# Mutating a minibinder against a Vagococcus N-acetyltransferase

The target was an N-acetyltransferase from Vagococcus.

Target sequence: MTSTTINLRKITHNDHSFIKKLLTNPNLMMTGWGKIFTEDDVHLWINKILTGYQQDGFSYFLVSSAISEPIGIAGLISTTIQGQDYVEVAYIIDEPFQGKGIATIVVKQLITEAFTTYNLSELAIQCALHHTASQRVAQKCGARFAFNYERSQHDQLVPYHVYLIHPVKLKR

Starting binder: MLTEAEVDAKVREYYALEAKVRARAAARGIDPDTEDWTQGATPEERARLDELLRLYFQNRLRGRWF

This is the structural model for those sequences.
């Protein structure tokens, strides 16, 4: 029996070394984002995240353990899919922490915050068709398949599934 | 689509403006590494910083960005 406590906090530039480690790791980046970050990409991405907090009140957060060990990044991201606005849940869990159910814990925590703290009424999760682990996480979190589309990556069309999540209605 | 040279020029402009704004924030007692360094920006500087970020990510990477 393992008790796992996961903390989410805002990213700052003091997190640069850890974020660089994640975003330059090809094993993490080629599966999800389809590109490995340069040093400029990392710096400018952190500034973009900080802008997101100001514009939306949310963005990517740093995921850490109870002892403040960095585990990954995860957040709520304003995005556009096929011309429509969504807020999506996105995450990258560092390799040593994968396969331990952490993504599911983090996503459930973000869903709760989205529907309570941020008063959102819908979230999206985008999963590349070939990435079955992310589809299982979406399903475990109560997301339902809504539609698919193709996204351009490295001059190729990659199929994606979009799952949607809504607040649970309680019977009166 | 921006050329590589146009992107490089915009990145240099961004860094120059960021350095100026960070210095102004620090002079006001704002820690630019743990606090909102854009508090050192004028409204015009803030708008330019935001536009340069938008252009960079719109043209640089087509992966999972916002």

All structures and binding effects described here were computed rather than observed in experiments.

## L53R/R60K

The L53R/R60K design was predicted to fall far short of its parent, the starting binder. In the binder's second helix, L53 had packed against target L44, N47 and K48, while R60 had formed a salt bridge with target D41. No reliable binding mode emerged. Arginine beside target K48 may have been repelled, but neither mutation was tested alone.

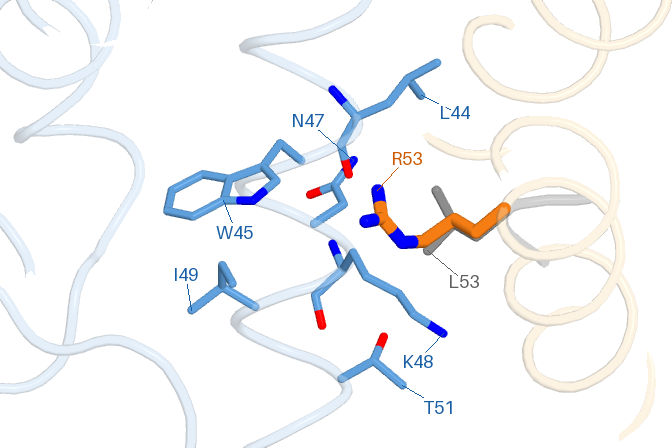
L53R overlaid on the parent's pose, with the old side chain gray, the new one orange and target residues, including L44, N47 and K48, blue. In every panel, a dashed line is a polar contact in that particular model; the description keeps to bonds found in a majority of the models.

## L53I/F66Y

With L53I/F66Y, predicted recognition of the target was far poorer than in the parent. Isoleucine moved a branch closer to the helix backbone, and tyrosine added a hydroxyl to the binder's last residue, which had rested against target K48. The complex could not be modelled confidently, and either mutation could have been responsible.

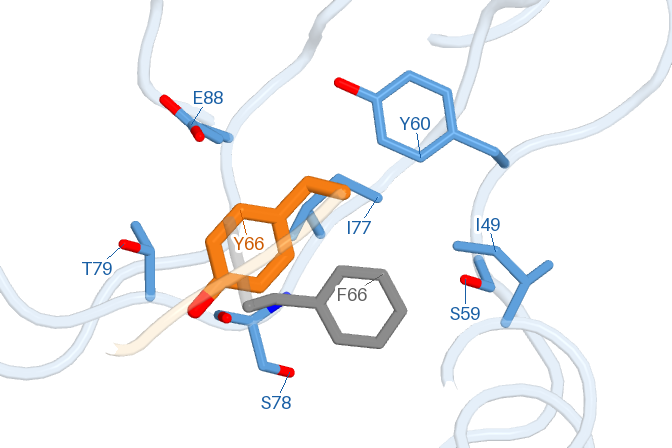
F66Y overlaid on the parent's pose, near target Y60, I77 and E88.

## W37Y

According to the prediction, W37Y made the binder better at holding the target, and this design became the parent. In the loop between the binder's helices, tyrosine kept tryptophan's hydrogen bond and packing with target N47 and also reached target L50. That packing may have helped, although binder R22 lost its hydrogen bond to target H13.

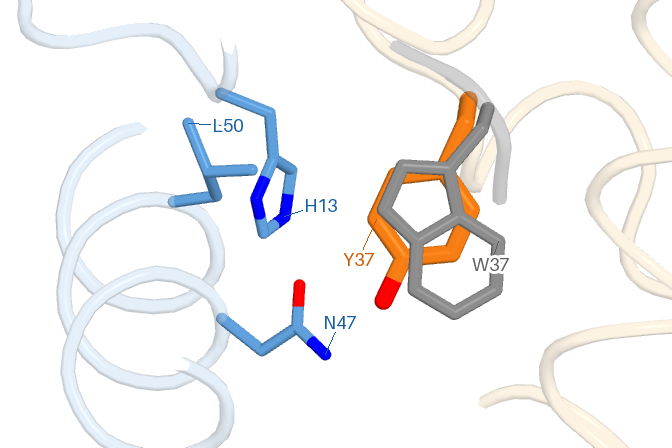
W37Y beside target H13, N47 and L50.

## Y56Q

The computed effect of Y56Q on binding was strongly negative relative to the parent. From the second helix, Y56 had hydrogen-bonded to target D41 and leaned on target L44. Glutamine can form hydrogen bonds but lacks a broad ring, which may explain why no dependable pose was found.

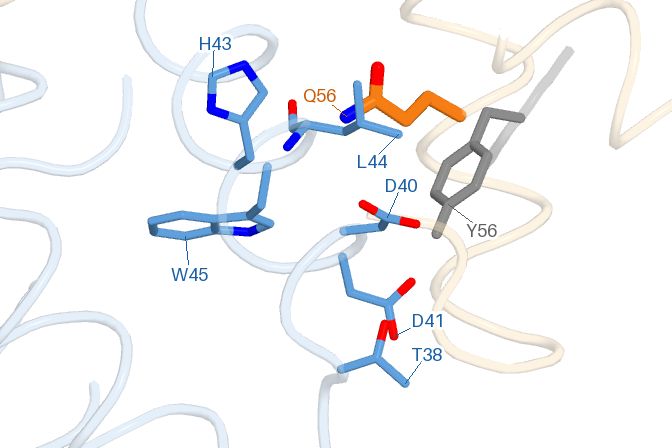
Y56Q overlaid on the parent's pose, near target D40, D41 and L44.

## E18M

Predicted engagement of the target waned sharply with E18M. In the binder's first helix, E18 had hydrogen-bonded to target H43 and N47. Methionine offered similar reach without the carboxylate, and the binder's placement became uncertain, suggesting that these polar contacts mattered.

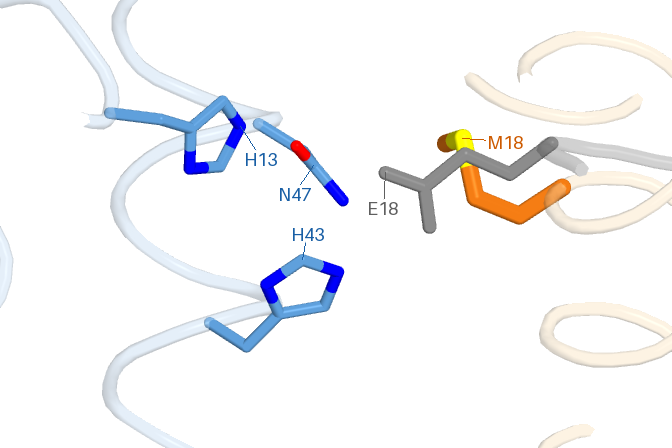
E18M beside target H13, H43 and N47.

## Y15F

Y15F underperformed the parent by a wide margin in predicted binding. Also in the first helix, Y15 had packed against target D40 and H43 and hydrogen-bonded to D40. Removing only the hydroxyl left no convincing complex, pointing to that hydrogen bond as an anchor.

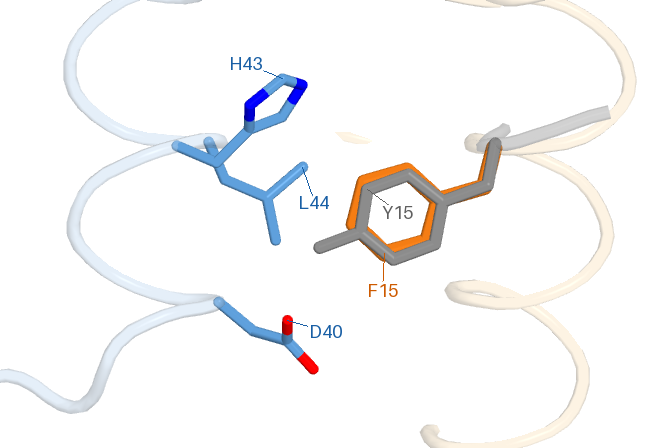
Y15F beside target D40, H43 and L44.

## Y56F

In the Y56F design, modelled recognition was much poorer than in the parent. Phenylalanine retained the ring that had covered target L44 but could not donate a side-chain hydrogen bond to target D41, and no trustworthy pose resulted. Together with Y56Q, this suggested that the site needed both ring and hydroxyl.

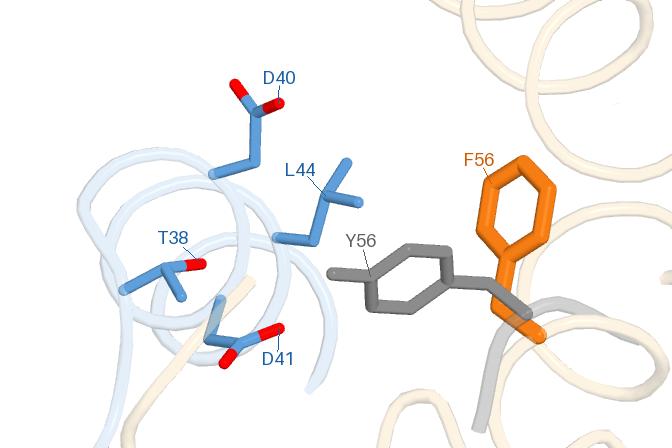
Y56F overlaid on the parent's pose, near target D41 and L44.

## F57N

The prediction indicated that F57N made the binder worse at holding the target. From the second helix, F57 had nestled against target L44, W45 and K48, whereas asparagine made no lasting contact. A short, polar amide was probably a poor match for this largely nonpolar patch.

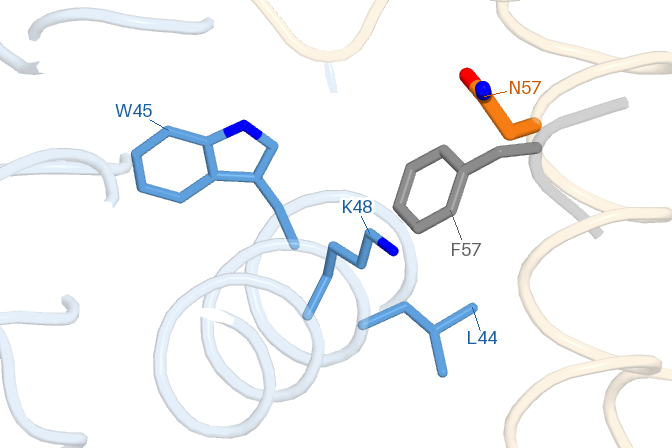
F57N beside target L44, W45 and K48.

## W65Y

Computed against the parent, W65Y was positive for binding and was carried forward. In the binder's C-terminal loop, tryptophan had packed against target W33 and F37. Tyrosine kept W33 and exchanged F37 for target W45, adding a backbone hydrogen bond there. Binder Y56 also gained contacts with target D40 and D41, so the smaller ring may have let the interface settle more closely.

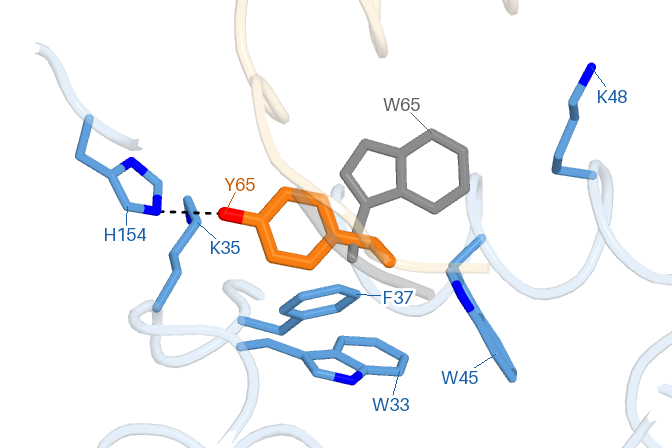
W65Y among target W33, F37 and W45.

## Y56A

Modelled engagement fell steeply with Y56A. In the parent, Y56 packed against target D40, D41 and L44 and hydrogen-bonded to both the side chain and backbone of D41. Alanine's methyl group could presumably replace little of this, and the binder could not be placed reliably.

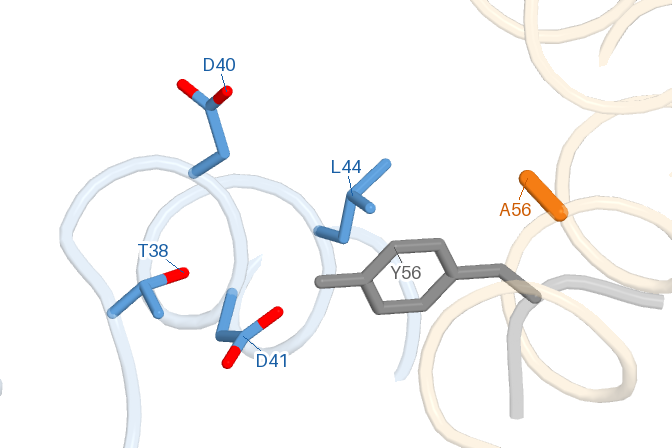
Y56A beside target D40, D41 and L44.

## T34S

Predicted binding of T34S roughly paralleled that of the parent, which was retained. Threonine and serine at this loop position both merely grazed target T12 and N14, so the lost methyl group probably mattered little. Elsewhere, binder D33 gained a backbone hydrogen bond with target N14, while binder Y56 lost its packing against target D40.

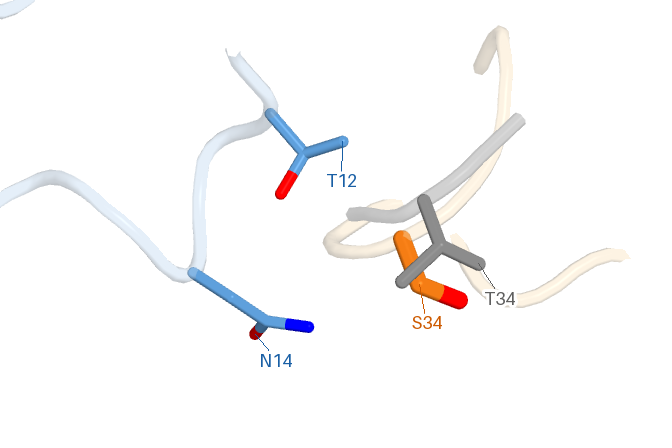
T34S near target T12 and N14.

## L61I

With L61I, computed recognition was poorer than in the parent. Just beyond the second helix, isoleucine touched the same target residues as leucine: K35, F37 and D41. However, binder Y56 lost its packing against target D40, as did binder F66 against target I77. Branching nearer the backbone may have displaced these neighbours.

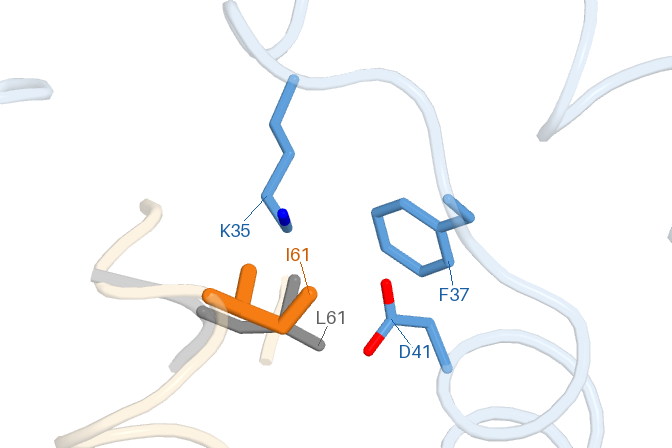
L61I beside target K35, F37 and D41.

## T34S/Y37W

T34S/Y37W was predicted to hold the target better, and it became the parent. The restored tryptophan kept tyrosine's contacts with target N47, and S34 remained peripheral. Binder R22 recovered its hydrogen bond to target H13, and binder D33 gained a backbone bond with target N14.

Since T34S alone had been neutral, tryptophan probably contributed, alone or with serine. Yet tyrosine had been favored earlier, a reversal the contacts did not clearly explain. The preference apparently depended on the rest of the sequence.

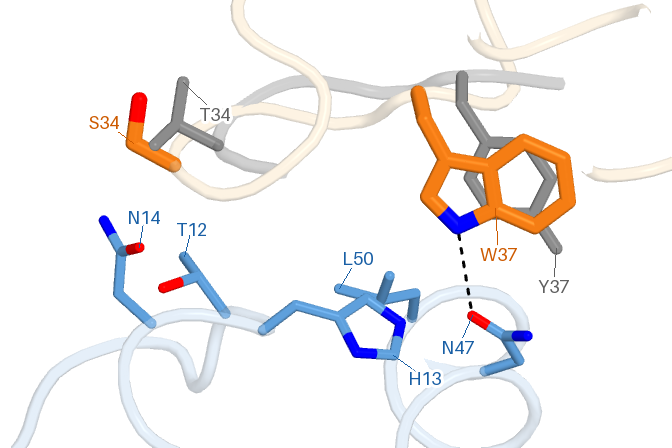
T34S/Y37W near target T12, H13, N14 and N47.

## D33E

The computed outcome of D33E was essentially flat for binding, and the parent stayed. Both acidic residues used their backbone to hydrogen-bond with target T12, H13 and N14, which probably explained why this loop position tolerated a longer side chain.

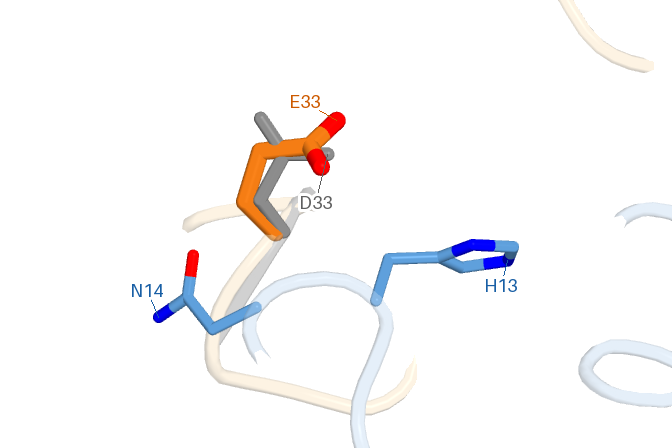
D33E beside target H13 and N14.

## L53V

Predicted engagement dropped far below the parent's with L53V. Leucine had spanned target L44, N47 and K48, whereas valine yielded no well-defined complex. Although still hydrophobic, valine is shorter and less suited to a helix, and either property could have contributed.

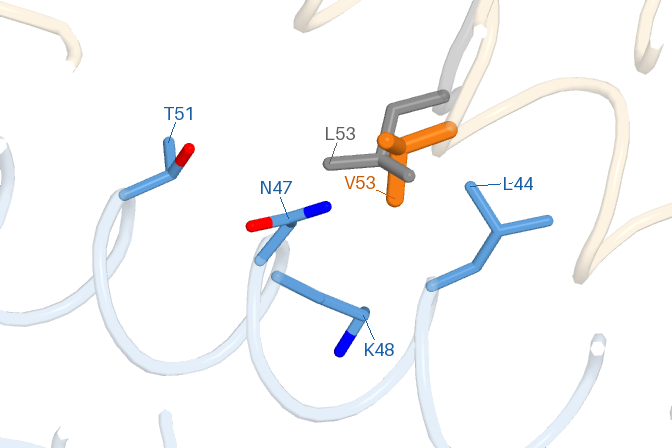
L53V beside target L44, N47 and K48.

## W37S

W37S underperformed the parent in modelled binding. Serine only brushed target H13, N47 and L50, giving up tryptophan's packing and hydrogen bond with N47. Binder R22 also lost its bond to target H13, although binder D50 gained one to target T51. The position seemed to need an aromatic side chain's reach.

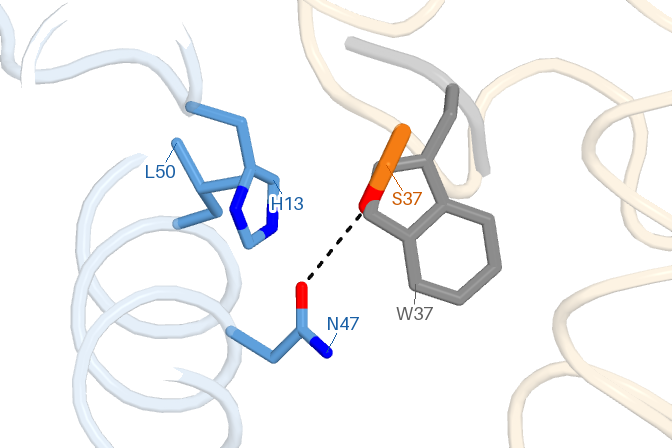
W37S near target H13, N47 and L50.

## R64P

In the R64P design, predicted recognition improved over the parent, and the mutation was kept. In the C-terminal loop, arginine had formed a salt bridge with target E88 but lay close to the like charge of target R151. Proline gave up both interactions, kept the packing against target Q126 and R151, and added target Y160.

Next door, binder Y65 gained packing against target A90 and backbone-mediated hydrogen bonds with target E88 and Q126. Less repulsion and a stiffer loop may have outweighed the lost salt bridge.

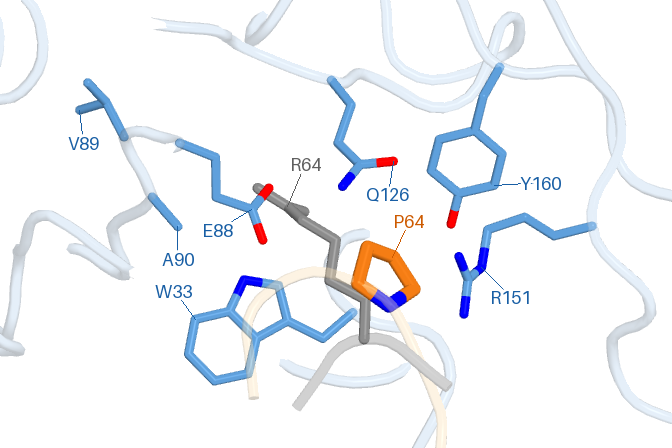
R64P among target E88, Q126, R151 and Y160.

## L61P

According to the prediction, L61P made the binder far worse at holding the target. Leucine had packed against target K35, F37 and D41, but proline scarcely reached K35. Binder P64 lost contact with target Y160, and binder Y65 lost backbone hydrogen bonds to target Y60 and E88, suggesting that proline here distorted the downstream loop.

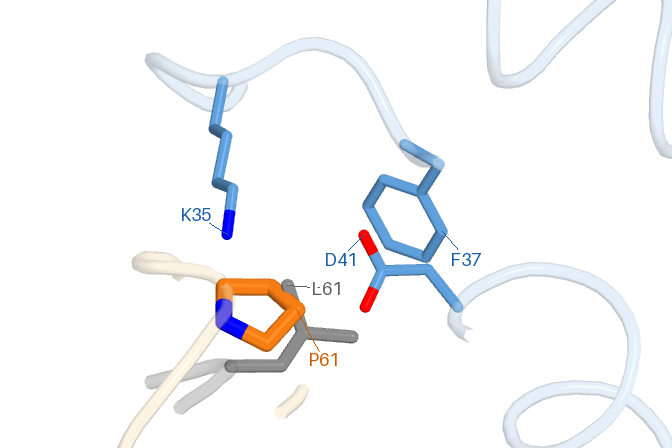
L61P near target K35, F37 and D41.

## L53A

Relative to the parent, L53A was computed to be strongly negative for binding. Alanine removed most of the side chain that had lain against target L44, N47 and K48, leaving no credible pose. Because alanine suits helices well, lost packing was the likelier cause.

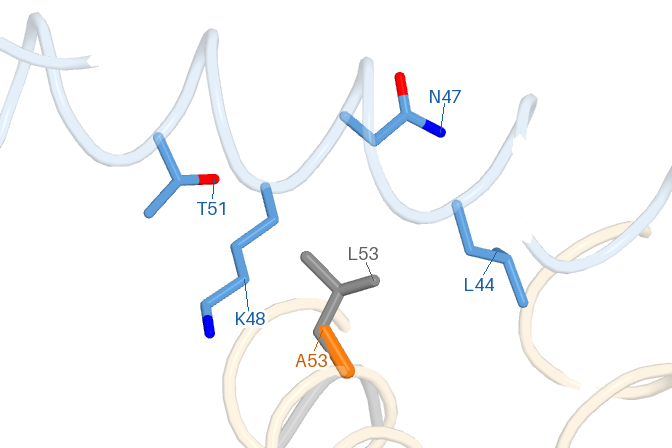
L53A overlaid on the parent's pose, near target L44, N47 and K48.

## T34S/R64P/W65Y

The best design carried T34S/R64P/W65Y, with position 37 back to tryptophan. It was predicted to bind far better than the starting binder, through a confidently modelled interface.

Final binder: MLTEAEVDAKVREYYALEAKVRARAAARGIDPDSEDWTQGATPEERARLDELLRLYFQNRLRGPYF

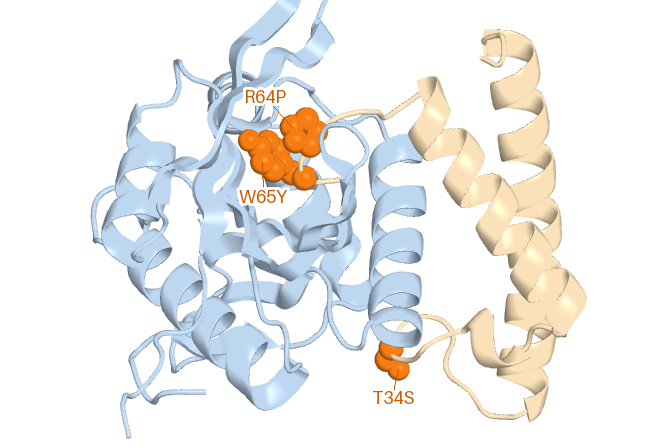
The final complex, with the target pale blue, the binder pale orange and the side chains changed by T34S/R64P/W65Y as orange spheres.

## What the predictions favored

The predictions favored a binder that gripped the target helix containing D40 through K48. Binder Y15 and Y56 offered hydroxyl-bearing rings to target D40 and D41, while binder E18 offered a carboxylate to target H43 and N47. Leucine at binder position 53 and phenylalanine at 57 covered the surface around target L44 and K48. Binder position 37 did best with a hydrogen-bonding aromatic residue, tryptophan or tyrosine depending on context.

In the binder's C-terminal loop, the preferred residues were leucine at 61, proline at 64 near target R151, and tyrosine at 65. Binder positions 33 and 34 tolerated conservative mutations. The changes to avoid were removing the hydrogen-bonding groups at 15, 18 or 56, placing small residues at 37, 53 or 57, and substituting isoleucine or proline at 61.